# Designing a nanobody against a Trueperaceae NUDIX hydrolase

The target is a NUDIX hydrolase from Trueperaceae: MSDEILFEGRVIRVAKRSGRWEVVFHAPAVCVLALRGERGREEVLLVEQLRPAVGQVTWELPAGLVDPGETPAAAARRELAEEVGLAGTLTQLAEVYSSPGFTDEKVTLFMATDLHTVARAGGDEGEEVAFAWRPLRETWARVAAGEVASSAPTLLGLTYALGRAGALAEPS

The starting nanobody, numbered sequentially along its chain: EVQLVESGGGLVQAGESLRLSCAASGSDRGFLLMGWYRQPPGKQREGVAAISLKGRELYAESVKGRFAISKANAKNTVYLQMNSLRPEDTAVYYCKVSRDFEEYWGQGTQVTVSS

Modelled complex:
Amino acid sequence: MSDEILFEGRVIRVAKRSGRWEVVFHAPAVCVLALRGERGREEVLLVEQLRPAVGQVTWELPAGLVDPGETPAAAARRELAEEVGLAGTLTQLAEVYSSPGFTDEKVTLFMATDLHTVARAGGDEGEEVAFAWRPLRETWARVAAGEVASSAPTLLGLTYALGRAGALAEPS
Amino acid sequence: EVQLVESGGGLVQAGESLRLSCAASGSDRGFLLMGWYRQPPGKQREGVAAISLKGRELYAESVKGRFAISKANAKNTVYLQMNSLRPEDTAVYYCKVSRDFEEYWGQGTQVTVSS
Repeated sequence: MSDEILFEGRVIRVAKRSGRWEVVFHAPAVCVLALRGERGREEVLLVEQLRPAVGQVTWELPAGLVDPGETPAAAARRELAEEVGLAGTLTQLAEVYSSPGFTDEKVTLFMATDLHTVARAGGDEGEEVAFAWRPLRETWARVAAGEVASSAPTLLGLTYALGRAGALAEPS
Repeated sequence: EVQLVESGGGLVQAGESLRLSCAASGSDRGFLLMGWYRQPPGKQREGVAAISLKGRELYAESVKGRFAISKANAKNTVYLQMNSLRPEDTAVYYCKVSRDFEEYWGQGTQVTVSS
């Protein structure tokens, strides 16, 4: 396979692969499902932010890029601490391509449990984001119904959380 | 409790300008996003322009270079300067603001551009 580079930007590179396919190269990313609260009243940590690529405010799980030489687990820990001020036990839930029809971007989803507060290092400058704990079931329902703009990794993580809470919460 | 008051719509000829404004009352805090949407006759509502809390501007391709969004933070007011208007800009224009995982919409103001 041969790649002809069509565009090289700060964040992405675009190539024509084998004279046929348009491919976008993008750094790997992580996404963190932080969950708290009692069975049936679980809350998930969400980000409300403007996404220029879609021109909308979205509700998403906290996310960030994996820096060069950094593992996905280290990136997830760093994003949780720096952006949110939390630390906890990370469990990898999934590793998926975000949109393999045109990009190699890989997203690793982590669950964060046993959470505690740490000193917040500060947010990224130039980004406008708000964080809040939101009811898990209501959030999933609104995202799944398309009532709010979101991302595939977010819906995946919310669905994992809903299924896990149900499985963990079933006495018998 | 957030209420939006829109003004500035009307009838103009192609090539002329209009300035829309939208004042948000019931809040002393800023909004994550303030912006304008429009619904052309017989079509779905579409985004026109938006401005973030820190002043980043977003525009639909069809209006870039002709429309300019701005805001006055002290008044919680967003403006849309619409220059070089065309008949296809005819629509009901809606103000929208977002904060705290909530969205608020204005009632809409008619803009009609005659040839």

Every structure and binding outcome here comes from computation, not from experimental measurement.

Variant 1. What do L32Y in the nanobody's CDR1 loop and G55P in CDR2 do together? Prediction: they are expected to impair binding. Binder L32 starts out against target E48, Q49, V57 and E128, while binder G55 only grazes E128. The variant has no reliable placement on the target. Tyrosine may be too bulky, or proline may restrict a turn that needs glycine's flexibility. The starting sequence remains the working design.

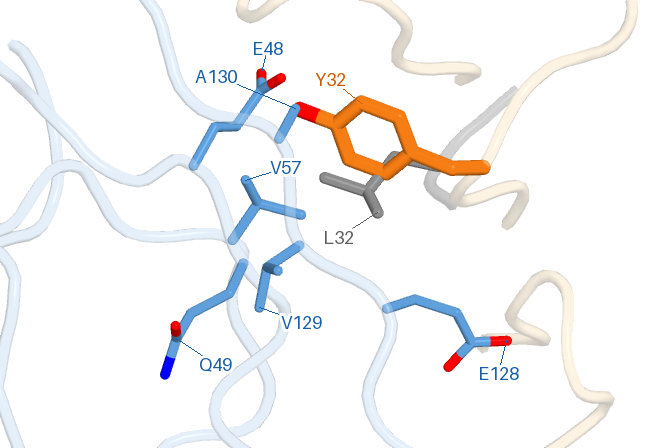
L32Y is laid onto the earlier pose near target E48, Q49, V57 and E128, with the old side chain gray, the new one orange and target residues blue. In every panel, a dashed line is a polar contact in that particular model; the text follows the consensus of the predictions, so the two can differ.

Variant 2. How does L33V in CDR1 fare? Prediction: computed binding is greatly improved. Valine rests against target L50 and V57 just as leucine does, while neighboring binder L32 loses contact with target Q49 and V57. These contacts do not explain the gain, though a shorter, less flexible side chain may fit this hydrophobic patch more easily. This becomes the working design.

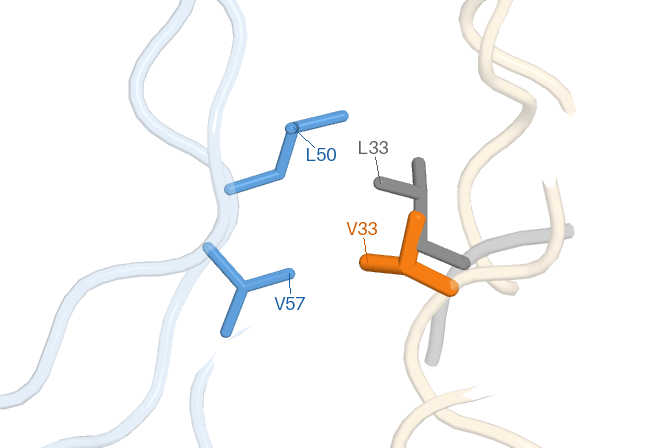
L33V is shown beside target L50 and V57.

Variant 3. What happens with F101H in CDR3? Prediction: modelled binding is sharply reduced. Binder F101 nestles among target L46, V47, E48, W59, F131, A132 and R134, and its backbone hydrogen bonds to E48. With histidine, no dependable bound structure emerges. A smaller, more polar ring is probably a poor match for this largely hydrophobic pocket, and phenylalanine stays.

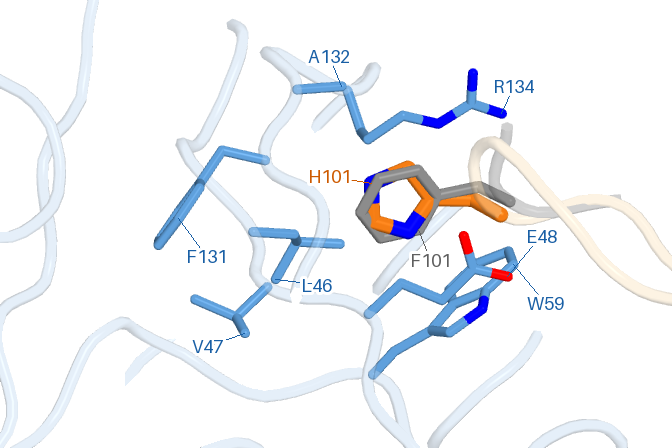
F101H is overlaid on the earlier pose among target L46, E48, W59, F131 and R134.

Variant 4. What comes of pairing V33M in CDR1 with S52H in CDR2? Prediction: the pair is expected to impair binding severely. In the working design, V33 meets target L50 and V57, and S52 hydrogen bonds to target E128. The variant cannot be placed with confidence. Both swaps put larger side chains at the interface, so crowding at either site is plausible. Neither is kept.

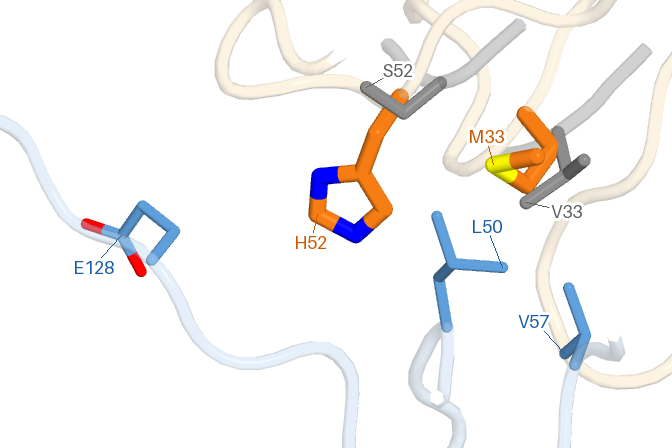
V33M and S52H appear with target L50, V57 and E128.

Variant 5. How do the CDR2 swaps R56M and L58T play out? Prediction: computed binding is improved. Binder R56 lies against target P52 and forms a salt bridge with E128; methionine gives up the bridge, keeps P52 and adds L50. Threonine retains leucine's contacts with target L50 and P52 and also reaches target G55. Elsewhere, binder A50 now touches target L50, and binder L53 gains a backbone hydrogen bond to E128. Better packing may outweigh the lost charge pair, although neither swap can be credited alone. Both enter the working design.

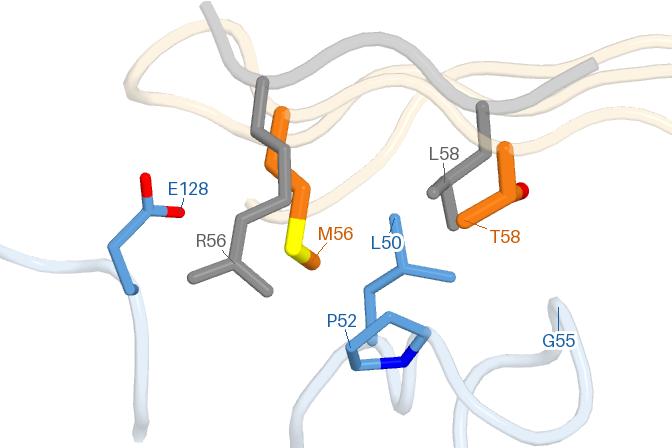
R56M and L58T are drawn with target L50, P52, G55 and E128.

Variant 6. What is the effect of D100Y in CDR3? Prediction: modelled binding is much reduced. Aspartate and tyrosine both hydrogen bond to target E48 through the backbone, so the large ring adds no steady contact. Meanwhile, binder L53 loses its backbone bond to target E128. That suggests a shift in how the nanobody sits, but it may not account for so large a drop. D100 stays.

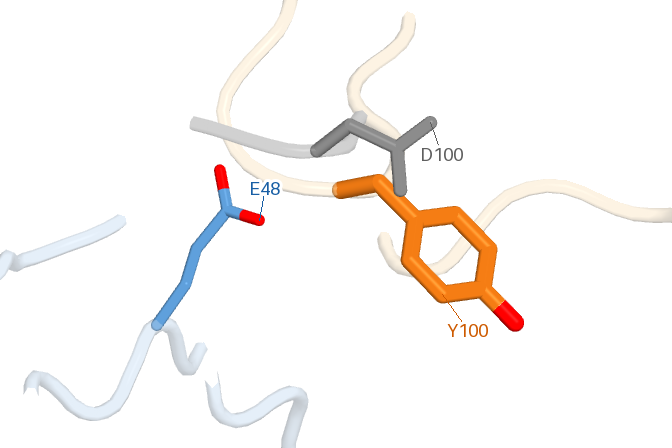
D100Y is shown next to target E48.

Variant 7. Where do L53F and T58N, both in CDR2, lead? Prediction: together they are expected to impair binding. Binder F53 preserves leucine's backbone bond to target E128 and adds packing against E127. Binder N58 trades threonine's packing against target L50, P52 and G55 for a hydrogen bond to the P52 backbone. That polar contact may not repay the lost packing, but the pair does not separate the causes. The working design is unchanged.

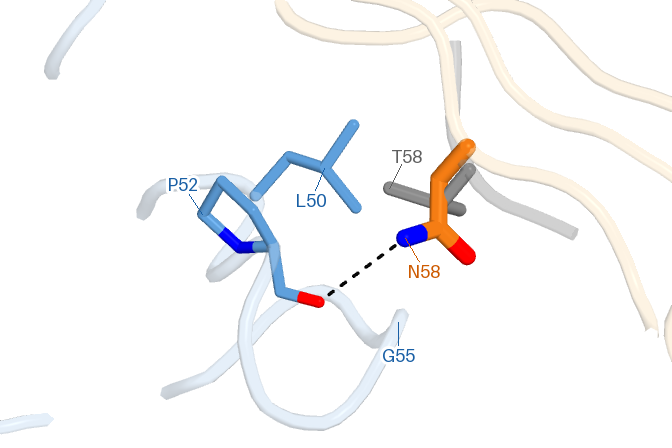
T58N appears beside target L50, P52 and G55.

Variant 8. What about K54R in CDR2 with F101Y in CDR3? Prediction: computed binding is heavily reduced. Before the swaps, binder K54 leans on target E128 and bonds to it through the backbone, while binder F101 fills the pocket around target L46 and W59. Afterward, the binding geometry is uncertain. Both swaps look conservative, but tyrosine's hydroxyl could be costly to bury, and arginine's broader tip could also interfere. Both are dropped.

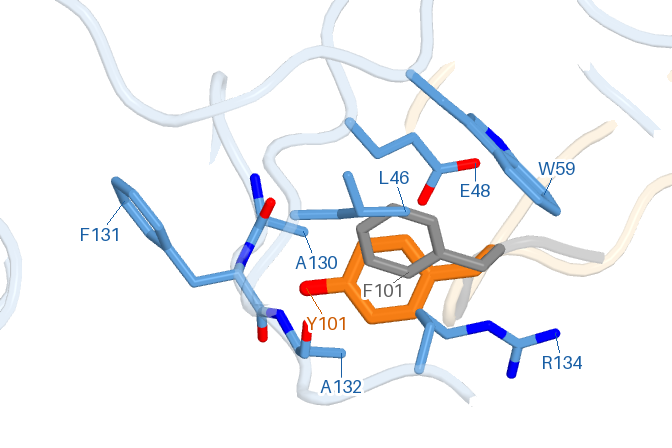
F101Y is superimposed on the earlier pose among target L46, W59, A130, A132 and R134.

Variant 9. How does the design respond to F101V in CDR3? Prediction: the swap is expected to impair binding greatly. Phenylalanine reaches from target L46 and W59 across to F131 and R134, whereas the valine variant finds no convincing pose. Valine is nonpolar but much smaller, which suggests that this pocket needs size and shape as well as hydrophobicity. F101 remains.

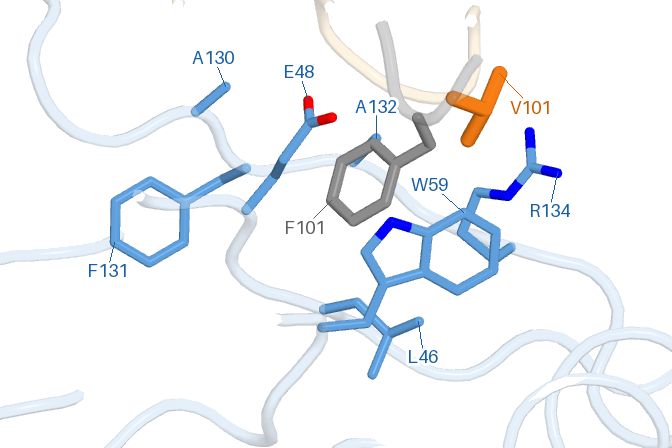
F101V is laid onto the earlier pose with target L46, E48, W59, F131 and R134.

Variant 10. What does M56K in CDR2 do? Prediction: modelled binding is reduced. Lysine keeps methionine's contact with target P52 but lets go of L50. The backbone bonds from binder L53 to target E128 and from binder D100 to target E48 also disappear. Like the original arginine, lysine has a charged tip that probably suits this nonpolar patch less well. The working design keeps methionine.

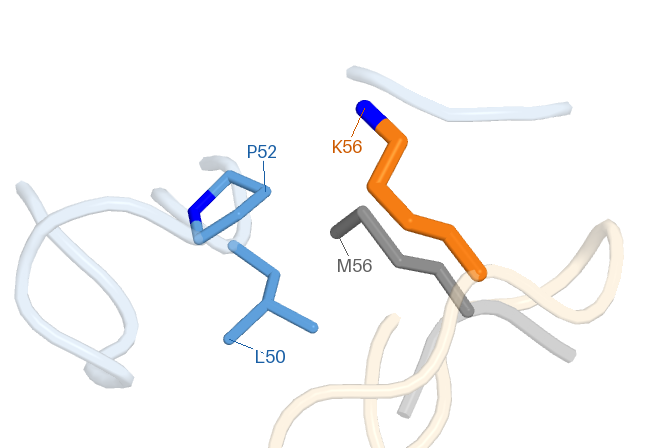
M56K is drawn against target L50 and P52.

Variant 11. What follows from G30E in CDR1 plus L53F in CDR2? Prediction: the pair is expected to improve binding. Binder G30 has no steady target contact, and glutamate only brushes target E127. Binder F53 again adds packing against E127 while holding the backbone bond to E128. Binder F101 gains target A130, and binder D100 loses its bond to target E48. The ring's added contact is a plausible benefit, which would point to T58N as the trouble in variant 7, but G30E may contribute too. Both swaps are carried forward.

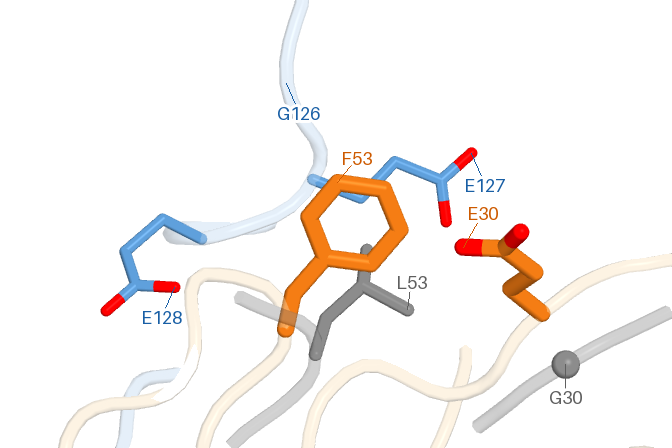
G30E and L53F are shown near target G126, E127 and E128.

Variant 12. How do V33A in CDR1 and F101R in CDR3 fare? Prediction: computed binding is drastically reduced. The variant yields no trustworthy complex. Alanine trims the side chain that meets target L50 and V57, and arginine puts a charge where phenylalanine sits among target L46, W59 and the positively charged R134. Earlier results make F101R the likelier cause, though it is not isolated here. Neither swap is retained.

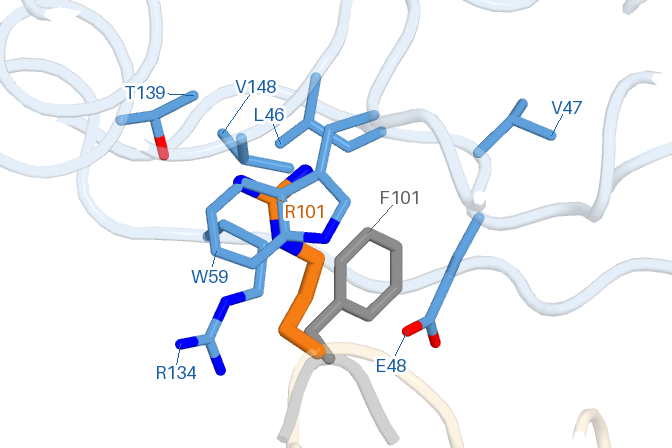
F101R is overlaid on the earlier pose near target L46, W59, R134, T139 and V148.

Variant 13. What happens when S52Y in CDR2 joins S98D in CDR3? Prediction: they are expected to impair binding badly. Binder S52 now touches target L50 as well as bonding to E128, and binder S98 just skims target E48 and V57. The variant's position on the target is unresolved. Tyrosine may not fit in serine's space, and aspartate may be repelled by target E48. Both serines stay.

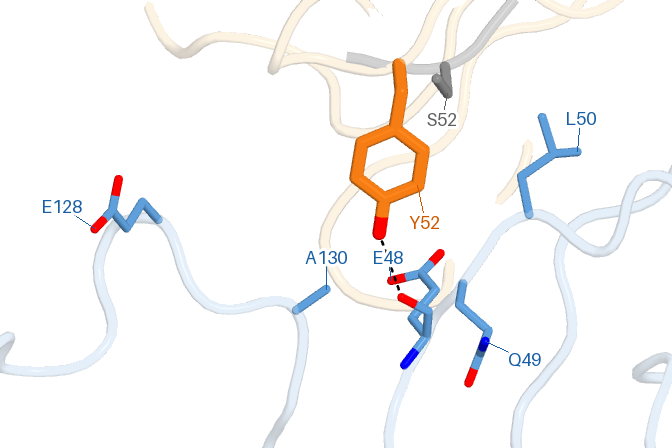
S52Y appears among target E48, Q49, L50, E128 and A130.

Variant 14. What is the result of T58M in CDR2? Prediction: modelled binding is steeply reduced. Methionine keeps threonine's contacts with target L50 and G55 but loses P52. Binder A50 and S52 also part from target L50, and binder L32 from target V129. The longer side chain may nudge its neighbors out of place, so added hydrophobic bulk need not mean better packing. T58 is kept.

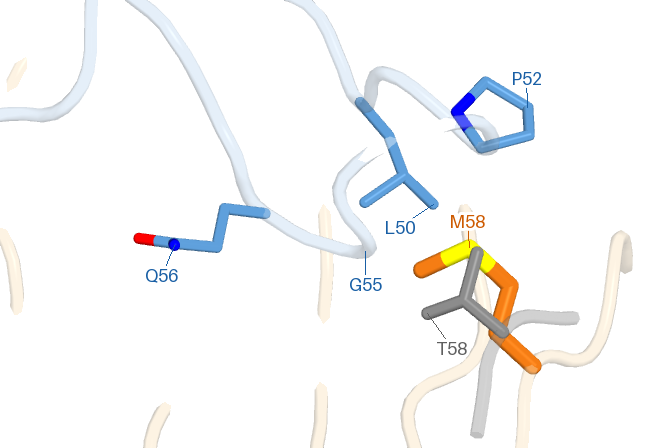
T58M is shown with target L50, P52, G55 and Q56.

Variant 15. What do R29D in CDR1 and F101L in CDR3 bring? Prediction: computed binding is far lower. Binder R29 makes only glancing contact with target E127, while binder F101 is packed among target L46, W59 and their neighbors. No reliable pose survives the swaps. Leucine probably cannot stand in for the flat ring, although a new negative charge near target E127 could also hurt. The pair is discarded.

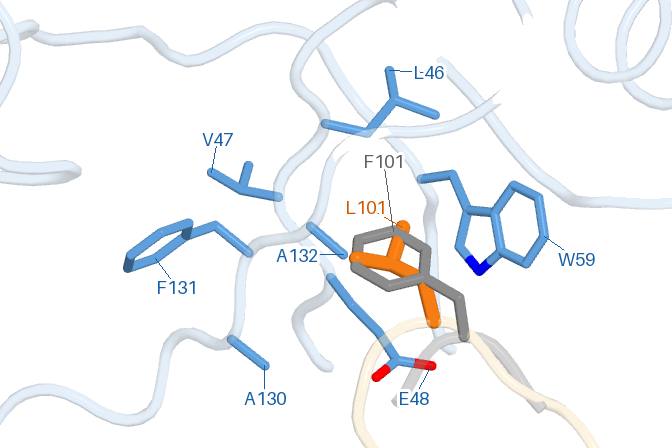
F101L is drawn among target L46, V47, E48, W59 and A132.

Variant 16. How does S52A in CDR2 turn out? Prediction: it is expected to impair binding substantially. Removing serine's hydroxyl removes its hydrogen bond to target E128, and alanine scarcely reaches either that residue or target L50. Binder F53 also loses its backbone bond to E128, and binder F101 loses target A130. The hydroxyl seems to help organize the loop around this glutamate, and S52 stays.

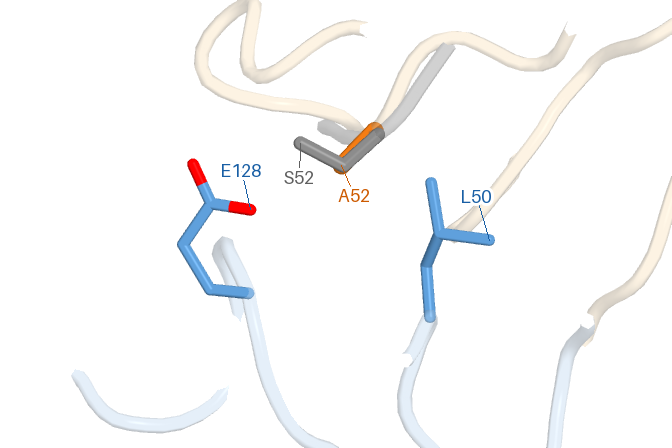
S52A appears beside target L50 and E128.

Variant 17. What about L32I in CDR1 with K54R in CDR2? Prediction: modelled binding is greatly reduced. Binder L32 now contacts target E48, E128, V129 and A130, but isoleucine, which branches closer to the backbone, keeps only E48. Binder R54 preserves lysine's contacts with target E128 and adds a hydrogen bond to the backbone of target D124. Lost packing is the more visible explanation, but K54R is never tested alone. Neither is adopted.

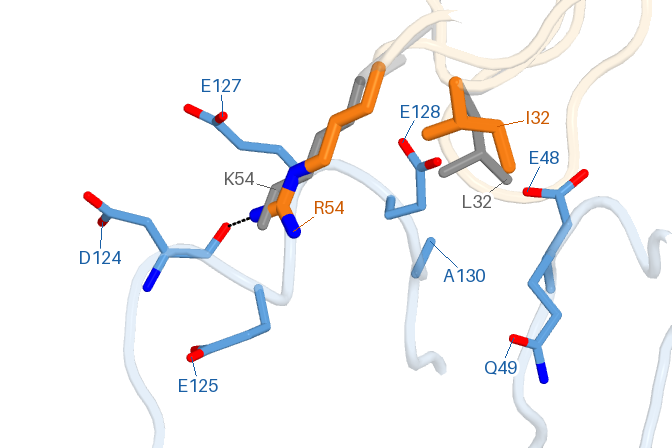
L32I and K54R are shown with target E48, D124, E128 and A130.

The best design overall is variant 11, which carries G30E, L33V, L53F, R56M and L58T. Its predicted binding is greatly improved over the start, and its interface is modelled with confidence.

Its sequence is: EVQLVESGGGLVQAGESLRLSCAASGSDREFLVMGWYRQPPGKQREGVAAISFKGMETYAESVKGRFAISKANAKNTVYLQMNSLRPEDTAVYYCKVSRDFEEYWGQGTQVTVSS

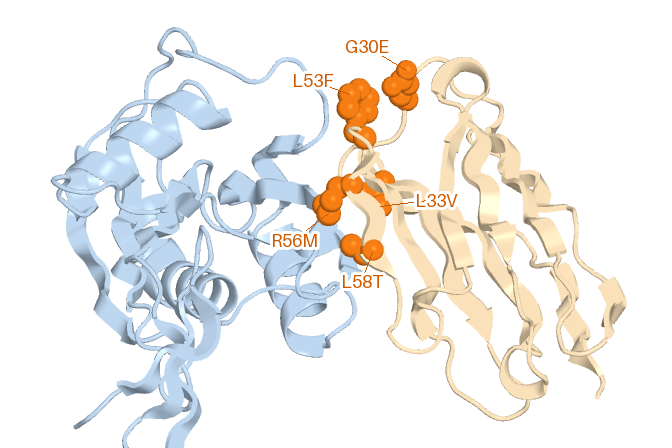
The whole final complex has the target in pale blue and the binder in pale orange, with side chains that differ from the start as orange spheres.

What does this target want from a binder? The predictions favor phenylalanine at binder position 101, seated in the pocket around target L46, W59 and A130 to A132, with a backbone bond to E48. Histidine and valine each sharply reduce predicted binding. So do the pairs containing tyrosine, arginine or leucine, although the accompanying swaps may share the blame.

Around target E128, the predictions favor a small hydroxyl at binder position 52, supported by backbone hydrogen bonds from positions 53 and 54. Keep that serine, since alanine fares poorly, as do pairs that put a ring there. Binder F53 adds packing against target E127, with a predicted gain seen only alongside G30E. Leucine remains preferred at binder position 32, though its alternatives are tested only in pairs.

On the patch around target L50, P52 and V57, the predictions favor uncharged side chains of a fitting length: compact valine at binder position 33, flexible methionine at 56 and short, branched threonine at 58. They argue against a positive charge at 56, against methionine at 58, and more tentatively against giving up close packing for an extra hydrogen bond.